Learning what a natronomonad DUF1918 domain asks of an antibody

The target is the DUF1918 domain-containing protein from Natronomonas, numbered from 1: MFEAFERGDRVEISYLSDRSGGEVSRTGTVLQVPESEGKRGFFVQTDEDQLTGVMGGRVYSLSVGTDDGDRTVQRKTYLGDLEDVTAA

The starting antibody, with its heavy and light chains each numbered sequentially from 1: VH: EVQLVESGGGLVQPGGSLRLSCAASGFTFSDYAMNWVRQAPGKGLEWVSYIKSDGSTIYYADSVKGRFTISRDNAKNSLYLQMNSLRAEDTAVYYCARSGGGKPVLVKIRAFGYWGQGTLVTVSS VL: DIVMTQSPLSLPVTPGEPASISCRSSQSLVDEFIFSRLDWYLQKPGQSPQLLIYLASYRFSGVPDRFSGSGSGTDFTLKISRVEAEDVGVYYCMQSLELFTFGQGTRLEIK

Computed backbone of the complex, before any changes:
């Protein structure tokens, strides 16, 4: 179990990149922490202005667009398997 | 102020046809998916049909598939429901409803945040 | 198809007391972003339905904080911490994971 994080927390996300095969690290701010059936996810805005999802031990790039009047996540693209999420 | 106003309800015989309209105002209509939801007298709510904001995706409840056609005219801020081959069980108040519009979460909200007053359709011989 | 079952179907309450309404789905409503796609509506006598709660626990704009939603997956609860006379009506849950299906409704009445 990773440390419990909440909206507003600064975090560092480390994952094994599917594209490169190497470890990638990104720092950002937790925007939202959905929880259902004992599972937790993290929506993180990285310092590079990338919206990133951490869900089910995987890391995703999240594509935002306008649909139904709001800017919301439209797609998620797998980036790699999560190694760690730590306080930054 | 978001407003949705249904019209076109009335009395019709079984096998007949009726066209419902919903006039939208107070928001950018072309940005929102729209739905029809009905309620038979003294009964619960039943979703009828969905149309995406740009009209590209349409769904129907099985009970109306093949008989009802949803459409929209974004230039006229209007939603429509063409109802053919009407049956007694189609008797209901028909509401138009707008998807979305809740407090921001980062994901799409599919709930129906705004509803019209409804228009009554009575199918009776 | 997802079946939505509410209980109780009729709920007499005393003003000022709490009320609780249950909604169950025949399959999990958890989406790919870990949200539970369950919404709650109130239809007051003679009125159109109004949205109360979306995504199981998020209050819609203008809804008093005495209304709260909880639960995830298949089991959900709407709670009213102190029932007021204006809360009378029929409460519906709705799944919005695969198209839309309403529960059969719970009539809340003042006794």
């Amino acid at each position: 179990m990773f440390e419990a994080f909440e909206r507003g927390d600064r975090v560092e996300i480390s994952y094994l990149s599917d594209r490169s095969g190497g470890e990638v690290s990104r720092t950002g701010t937790v925007l939202q922490v959905p929880e259902s059936e004992g599972k937790r996810g993290f929506f993180v805005q990285t310092d590079e202005d990338q919206l990133t999802g951490v869900m089910g031990g995987r890391v995703y790039s999240l594509s935002v667009g306008t649909d139904d009047g709001d800017r919301t996540v439209q797609r998620k693209t797998y980036l790699g398997d999560l190694e760690d999420v730590t306080a930054a | 102020e978001v407003q949705l106003v249904e019209s076109g309800g009335g009395l019709v015989q079984p096998g007949g046809s009726l066209r419902l309209s919903c006039a939208a105002s107070g928001f950018t209509f072309s940005d929102y998916a729209m739905n029809w939801v009905r309620q038979a007298p003294g009964k619960g709510l039943e979703w009828v049909s969905y149309i995406k904001s740009d009209g590209s995706t349409i769904y129907y409840a099985d009970s109306v598939k093949g008989r009802f056609t949803i459409s929209r005219d974004n230039a006229k801020n209007s939603l429509y429901l063409q109802m053919n081959s009407l049956r007694a069980e189609d008797t209901a108040v028909y509401y138009c409803a707008r998807s979305g519009g809740g407090k921001p979460v980062l994901v799409k909200i599919r709930a129906f945040g705004y509803w019209g007053q409804g228009t009554l359709v009575t199918v009776s011989s | 198809d997802i079946v939505m079952t509410q209980s109780p179907l009729s709920l007499p309450v005393t003003p000022g007391e709490p009320a609780s309404i249950s909604c169950r789905s025949s399959q999990s409503l958890v989406d790919e972003f870990i949200f539970s796609r369950l919404d709650w509506y109130l239809q007051k006598p003679g009125q159109s339905p109004q949205l109360l709660i979306y995504l199981a626990s998020y209050r819609f704009s203008g809804v008093p904080d005495r209304f709260s939603g909880s639960g995830s997956g298949t089991d959900f609860t709407l709670k009213i911490s102190r029932v007021e006379a204006e809360d009378v009506g029929v409460y519906y849950c709705m799944q919005s994971l695969e198209l839309f299906t309403f529960g059969q409704g719970t009539r809340l009445e003042i006794k």

Every structure and every change in binding described here is computed by a model; none has been measured.

Problem 1. Give me a call on heavy-chain Lys108 to Asn, a mutation in CDR-H3: keep, cut, or indifferent?

Solution. Cut; predicted binding worsens by a large margin, and the starting antibody remains the best design so far. Heavy-chain Lys108 forms salt bridges with target Asp67 and Asp68. Asn108 loses both and rests against target Thr72 instead. The likely reason is charge: Asn is polar but neutral, so it cannot pair with the two acids as Lys does.

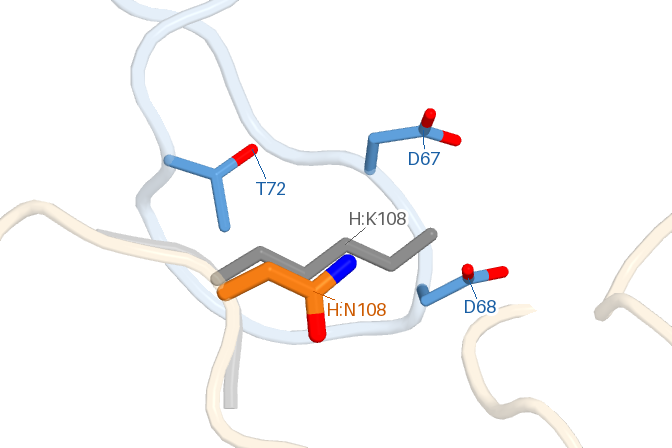
Heavy-chain Lys108 to Asn near target Asp67, Asp68 and Thr72, with the old side chain gray, the new one orange and the target's residues blue. The close-ups each come from a single predicted structure, whose polar contacts are dashed; only those that persist from model to model count as bonds in the text.

Problem 2. Characterise the binding outcome of a triple variant: heavy-chain Ala33 to Val in CDR-H1, with light-chain Val30 to Ile and Phe33 to Met in CDR-L1.

Solution. Severely impaired binding, by prediction; the best design so far is unchanged. Before the mutations, light-chain Phe33 lies against target Phe43, Met55, Val73 and Lys76, light-chain Val30 covers target Ser36 and Glu37, and heavy-chain Ala33 only grazes target Asp68. The model cannot place the variant reliably, so its new contacts are unknown. Nothing here separates the three mutations. Losing the aromatic ring at light-chain 33 is one possible cause, no more.

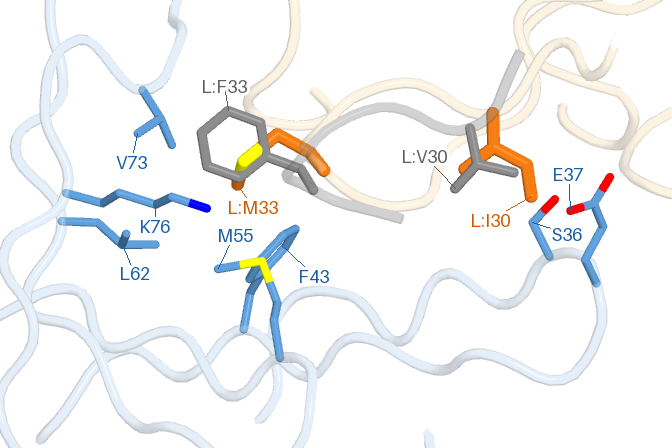
Light-chain Phe33 to Met and Val30 to Ile, shown with target Ser36, Glu37, Phe43, Met55, Leu62, Val73 and Lys76.

Problem 3. Would ordering heavy-chain Val105 to Asn (CDR-H3), together with light-chain Ser28 to Lys and Ser36 to Arg (both CDR-L1), give me a better binder than I have now?

Solution. No, a much worse binder is expected, and the best design so far stands. In that design, heavy-chain Val105 sits against target Gln32, light-chain Ser28 hydrogen-bonds to target Glu37, and light-chain Ser36 hydrogen-bonds to target Ser36. Again the model gives no dependable placement for the variant. Two small side chains become long, charged ones, which may be hard to fit, but the contacts cannot confirm that or single out a mutation.

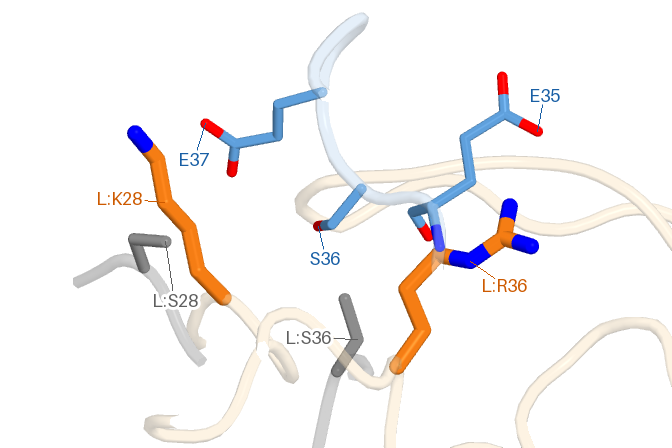
Light-chain Ser36 to Arg and Ser28 to Lys, shown with target Glu35, Ser36 and Glu37.

Problem 4. True or false: light-chain Phe33 to Tyr, in CDR-L1, strengthens binding to the target.

Solution. True, predicted binding improves, and Tyr33 is carried forward in the new best design so far. Tyr33 keeps every contact of Phe33: target Phe43, Met55, Val73 and Lys76. Elsewhere, heavy-chain Lys108 no longer lies against target Asp68. The contacts therefore don't explain the gain. What they do show is that a ring with an added hydroxyl still fits among these residues.

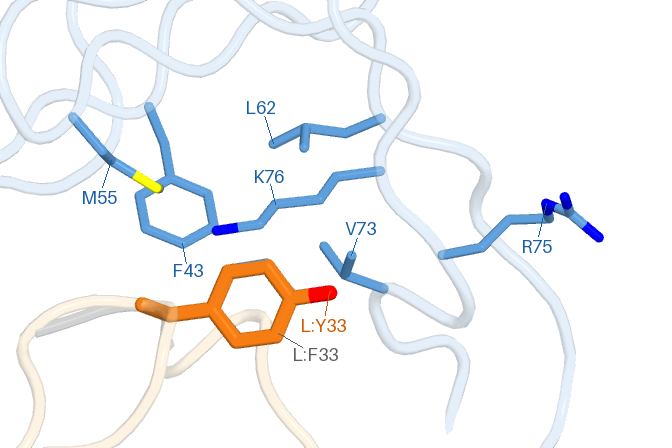
Light-chain Phe33 to Tyr, shown with target Phe43, Met55, Leu62, Val73, Arg75 and Lys76.

Problem 5. If we swap in a variant with heavy-chain Ser99 to Asn (CDR-H3) and light-chain Ile34 to Val and Phe35 to Arg (CDR-L1), does the binder hold onto the target any differently?

Solution. Yes, it is predicted to lose hold, and the best design so far is kept. Light-chain Phe35 contacts target Gln32, Pro34 and Phe43; Arg35 hydrogen-bonds to Gln32 and still touches Pro34, but leaves Phe43. Val34 keeps all of Ile34's contacts, while heavy-chain residue 99 goes from grazing target Asp68 to no steady contact. Trading an aromatic ring for a charge beside Phe43 may hurt, though the mutations are not tested apart.

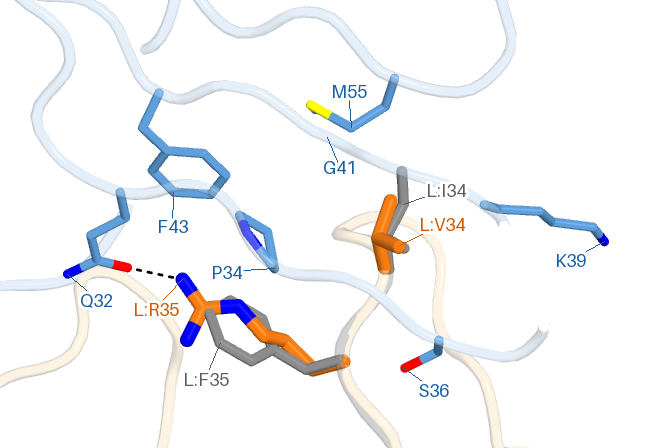
Light-chain Ile34 to Val and Phe35 to Arg, shown with target Gln32, Pro34, Ser36, Lys39, Gly41, Phe43 and Met55.

Problem 6. Give me a call on heavy-chain Tyr32 to Lys, in CDR-H1: keep, cut, or indifferent?

Solution. Keep; predicted binding improves, and Lys32 joins light-chain Tyr33 in the new best design so far. Heavy-chain Tyr32 lies against target Asp68 and Gly69, whereas Lys32 forms a salt bridge with target Asp70. Nearby, heavy-chain Lys52 gains a salt bridge with target Asp68, and heavy-chain Ser53 gains a hydrogen bond to it. Placing a positive charge beside this run of acids is the likely benefit.

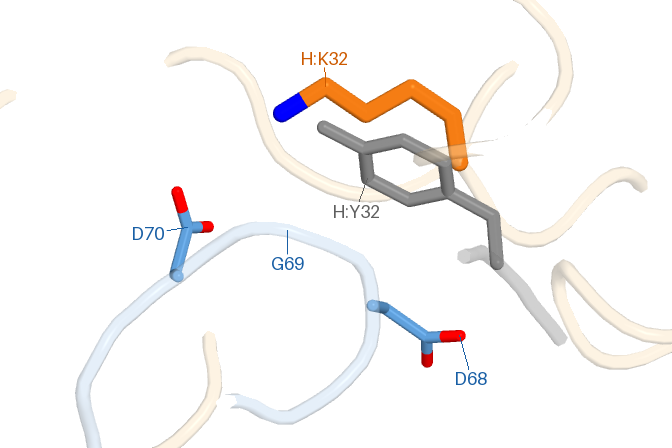
Heavy-chain Tyr32 to Lys, shown with target Asp68, Gly69 and Asp70.

Problem 7. Characterise the binding outcome of light-chain Tyr33 to Asp, in CDR-L1.

Solution. Severely impaired binding, by prediction, so Tyr33 stays in the best design so far. Tyr33 covers target Phe43, Met55, Val73 and Lys76; Asp33 just brushes Met55. Light-chain Ile34 also loses its contact with target Glu35 and its backbone hydrogen bond to target Ser36. A small, charged side chain probably cannot replace an aromatic ring among these largely nonpolar residues.

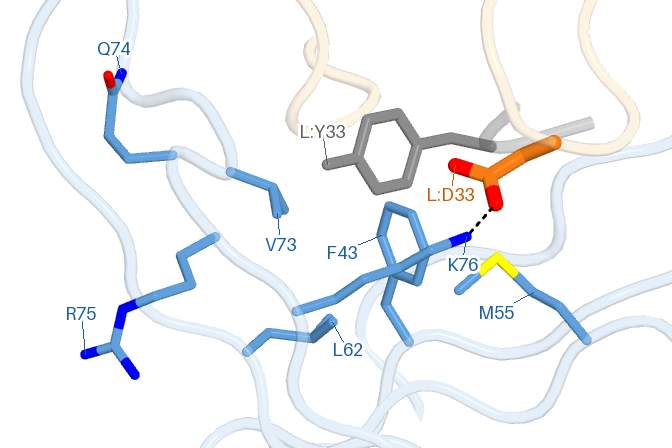
Light-chain Tyr33 to Asp, shown with target Phe43, Met55, Leu62, Val73, Gln74, Arg75 and Lys76.

Problem 8. Would ordering heavy-chain Lys32 to Thr (CDR-H1), heavy-chain Leu106 to Tyr (CDR-H3) and light-chain Val30 to Ala (CDR-L1) give me a better binder than I have now?

Solution. No, a much worse binder is predicted, and the best design so far remains. Thr32 loses the salt bridge with target Asp70. Tyr106 keeps target Leu31 and Leu51 but leaves Phe43 and Gln32, reaching Val64 and Arg71 instead. Ala30 only skims target Ser36 and Glu37, which Val30 had covered. Each change costs contact, so the damage may be shared; no single mutation can be blamed.

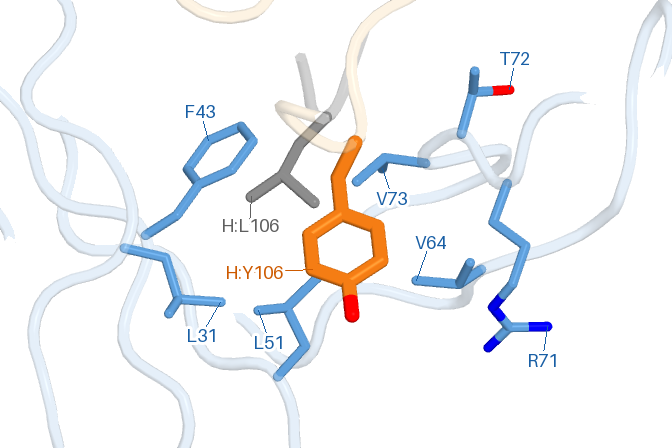
Heavy-chain Leu106 to Tyr, shown with target Leu31, Phe43, Leu51, Val64, Arg71, Thr72 and Val73.

Problem 9. True or false: heavy-chain Tyr50 to Arg and Lys52 to Phe (CDR-H2), with light-chain Tyr58 to His (CDR-L2), strengthens binding to the target.

Solution. False; binding is predicted to get much weaker, and the best design so far is unchanged. Heavy-chain Lys52 forms salt bridges with target Asp67 and Asp68, but Phe52 makes no steady contact. Arg50 grazes Asp68 just as Tyr50 did, and His58 loses a slight touch on target Gln32. The lost charge at heavy-chain 52 is the clearest change, although the mutations came together.

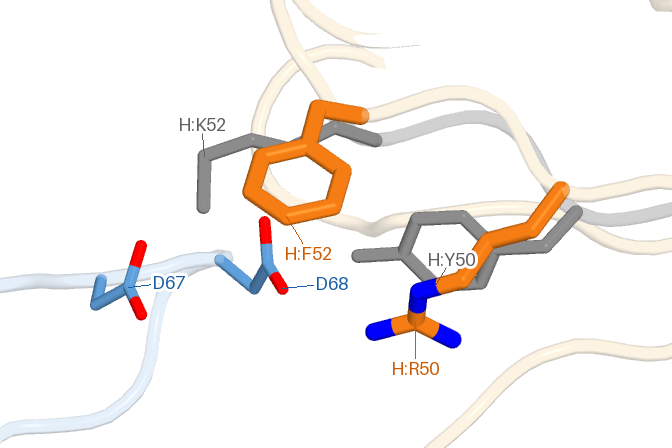
Heavy-chain Lys52 to Phe and Tyr50 to Arg, shown with target Asp67 and Asp68.

Problem 10. If we swap in the light-chain Ser36 to Tyr variant, a change in CDR-L1, does the binder hold onto the target any differently?

Solution. Yes, it is predicted to lose hold badly, and the best design so far keeps Ser36. Light-chain Ser36 hydrogen-bonds to target Ser36. Tyr36 lies against that residue and hydrogen-bonds to the backbone of target Glu37, yet its neighbours suffer: light-chain Ile34 loses target Glu35 and Lys39, and light-chain Ser72 loses its packing on target Ser36. The larger side chain probably crowds a spot that suits a small one.

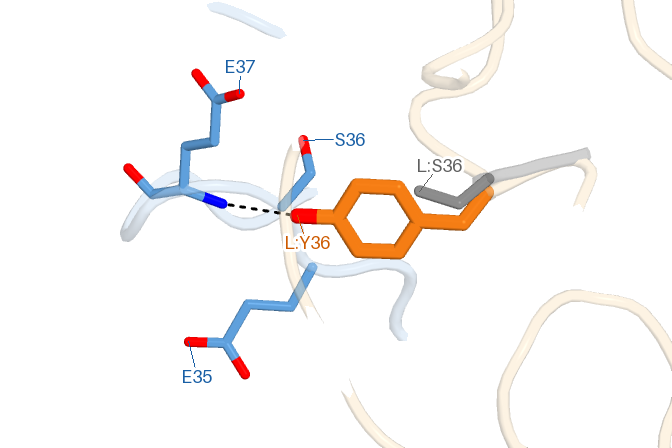
Light-chain Ser36 to Tyr, shown with target Glu35, Ser36 and Glu37.

Problem 11. Give me a call on heavy-chain Lys103 to Ile and Val105 to Pro (CDR-H3), together with light-chain Ile34 to Val (CDR-L1): keep, cut, or indifferent?

Solution. Keep; predicted binding improves, and all three mutations enter the new best design so far. Residue 103 has no steady target contact before or after, and Pro105 only brushes target Gln32. Beside them, unchanged heavy-chain Pro104 now contacts target Asp70 and Thr72. Val34 keeps target Pro34, Glu35 and Met55 and its backbone hydrogen bond to target Ser36. A stiffer loop from the added proline may help, but the three are not separated.

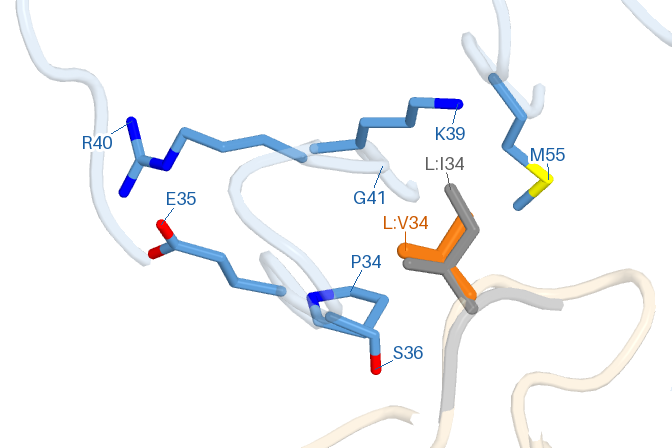
Light-chain Ile34 to Val, shown with target Pro34, Glu35, Ser36, Lys39, Arg40, Gly41 and Met55.

Problem 12. Characterise the binding outcome of heavy-chain Ser53 to Gly (CDR-H2) and Pro104 to Lys (CDR-H3), with light-chain Phe35 to Tyr (CDR-L1).

Solution. Impaired binding, by prediction; the best design so far stays. Gly53 keeps a backbone hydrogen bond to target Asp68 but has no side chain to make the other one. Lys104 leaves target Asp70 and Thr72. Tyr35 gains a hydrogen bond to target Gln32 and loses target Phe43. Lost contacts at all three positions could contribute, and their shares cannot be told apart.

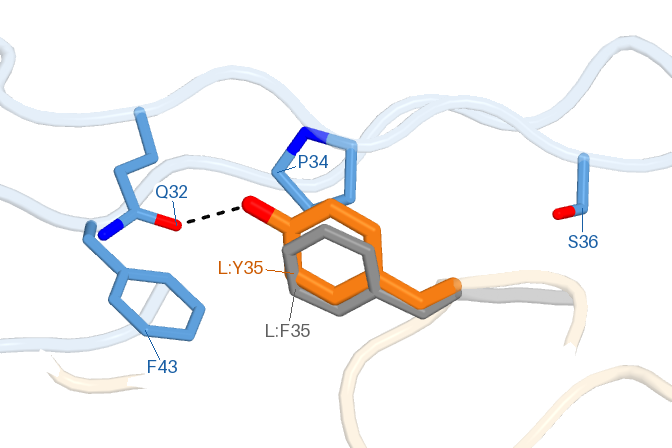
Light-chain Phe35 to Tyr, shown with target Gln32, Pro34, Ser36 and Phe43.

Problem 13. Would ordering heavy-chain Ser53 to Lys, in CDR-H2, give me a better binder than I have now?

Solution. No, a worse binder is predicted, and Ser53 stays in the best design so far. Ser53 makes both backbone and side-chain hydrogen bonds to target Asp68. Lys53 gives these up for a salt bridge with target Asp67. Meanwhile, heavy-chain Lys32 loses its salt bridge with target Asp70, and heavy-chain Asp31 loses its backbone bond to target Gly69. Perhaps another long, positive side chain disturbs the lysines already at work here.

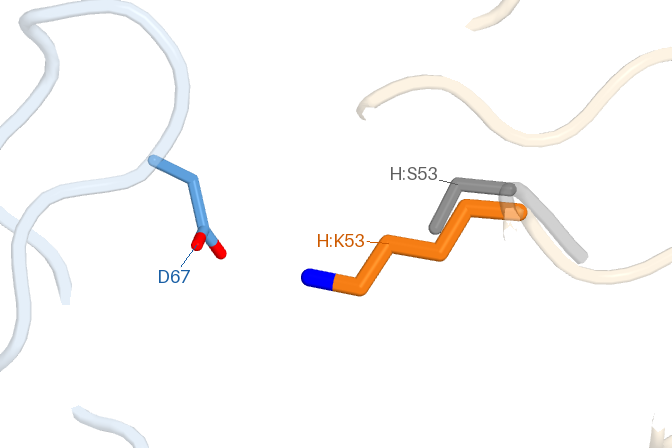
Heavy-chain Ser53 to Lys, shown with target Asp67, the old binder laid onto the new pose.

Problem 14. True or false: heavy-chain Lys52 to Arg and Ser53 to Gln (CDR-H2), with light-chain Val34 to Ser (CDR-L1), strengthens binding to the target.

Solution. False; binding is predicted to get much weaker, and the best design so far holds. Arg52 keeps the salt bridge with target Asp67 but not Asp68. Gln53 hydrogen-bonds to Asp67 and drops Asp68. Ser34 touches only target Pro34, losing Glu35, Gly41 and Met55, though its backbone now bonds to Glu35's. Ser is smaller and more polar than Val, which may cost nonpolar contact, but the blame is shared.

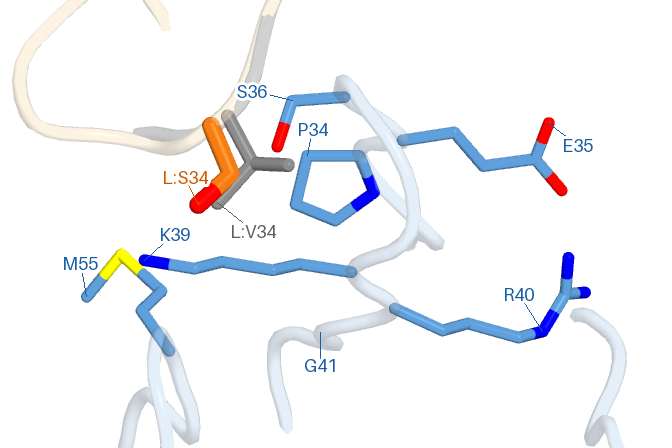
Light-chain Val34 to Ser, shown with target Pro34, Glu35, Ser36, Lys39, Arg40, Gly41 and Met55.

Problem 15. If we swap in the heavy-chain Lys32 to Tyr variant, restoring the starting residue in CDR-H1, does the binder hold onto the target any differently?

Solution. Yes, it is predicted to lose hold by a large margin, and Lys32 stays in the best design so far. Tyr32 has no steady target contact, so the salt bridge with target Asp70 is gone, and heavy-chain Lys52 loses its own with target Asp68. This mirrors the earlier Tyr32 to Lys result and again points to positive charge as the useful feature.

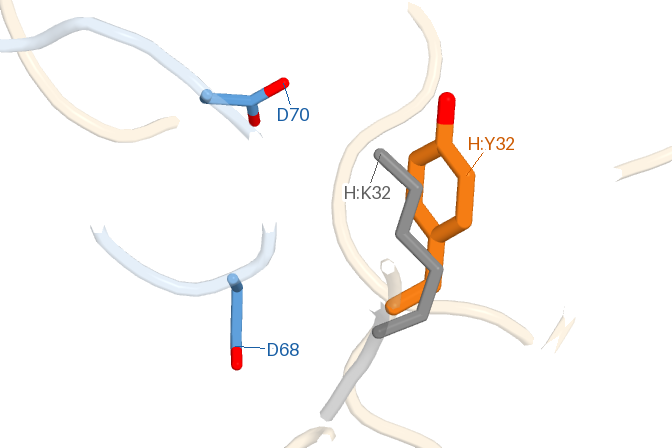
Heavy-chain Lys32 to Tyr, shown with target Asp68 and Asp70.

Problem 16. Give me a call on heavy-chain Ser53 to His, in CDR-H2: keep, cut, or indifferent?

Solution. Cut; predicted binding worsens, and the best design so far keeps Ser53. His53 retains the hydrogen bonds to target Asp68 and the packing against it. The losses are next door: heavy-chain Lys52 gives up its salt bridge with Asp68, and heavy-chain Lys108 no longer lies against that residue. The bulkier ring may be crowding those lysines.

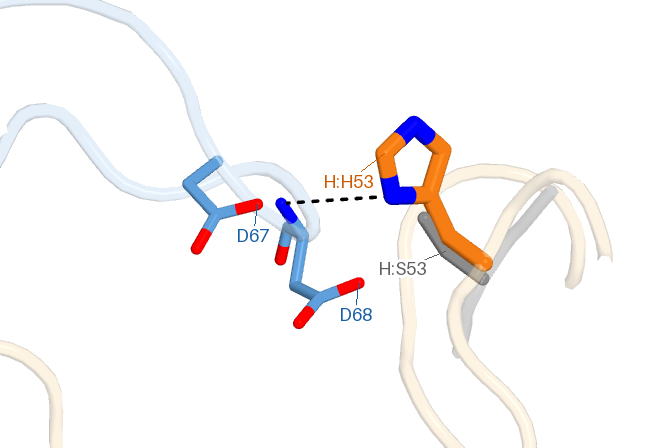
Heavy-chain Ser53 to His, shown with target Asp67 and Asp68.

The overall best is the design reached in Problem 11, carrying heavy-chain Lys32, Ile103 and Pro105 and light-chain Tyr33 and Val34; it is predicted to bind far better than the starting antibody: VH: EVQLVESGGGLVQPGGSLRLSCAASGFTFSDKAMNWVRQAPGKGLEWVSYIKSDGSTIYYADSVKGRFTISRDNAKNSLYLQMNSLRAEDTAVYYCARSGGGIPPLVKIRAFGYWGQGTLVTVSS VL: DIVMTQSPLSLPVTPGEPASISCRSSQSLVDEYVFSRLDWYLQKPGQSPQLLIYLASYRFSGVPDRFSGSGSGTDFTLKISRVEAEDVGVYYCMQSLELFTFGQGTRLEIK

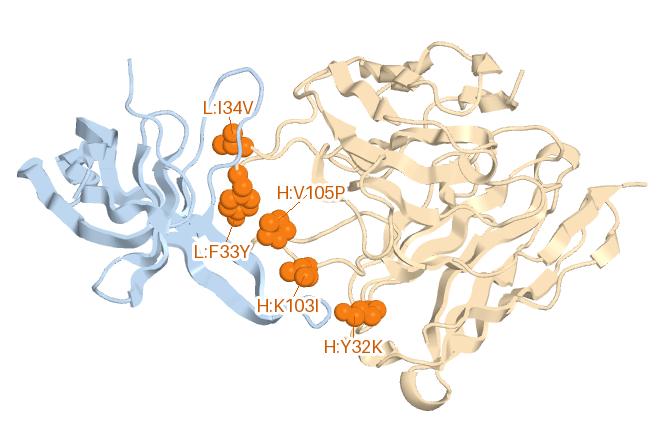
The whole final complex, with the target pale blue, the binder pale orange and the side chains that differ from the start as orange spheres.

What does this target want from a binder? The predictions favor positive charge facing target Asp67, Asp68 and Asp70. Lys at heavy-chain 32 and 108 has the clearest support, from mutations tested alone. Lys52 looks valuable too, though its replacements, Phe and Arg, were tried only in groups. Between these lysines, heavy-chain 53 favors a small Ser: Lys and His each do worse alone, so more charge or bulk is not automatically better.

On the light chain, position 33 favors an aromatic residue against target Phe43, Met55, Val73 and Lys76, with Tyr ahead of Phe and Asp strongly disfavored. Position 36 favors small Ser over Tyr. Position 35 probably prefers Phe, since Arg and Tyr both lose target Phe43, but only in grouped variants. Val is acceptable at position 34, while Ser there is doubtful.

In CDR-H3, Leu106 reaches target Leu31, Phe43 and Leu51 and seems best left nonpolar, again on grouped evidence. Ile103 and Pro105 come with a gain, but their separate effects are unknown. Above all, the predictions advise against removing a lysine that pairs with the acids, putting charge in place of the ring at light-chain 33, or crowding the small serines.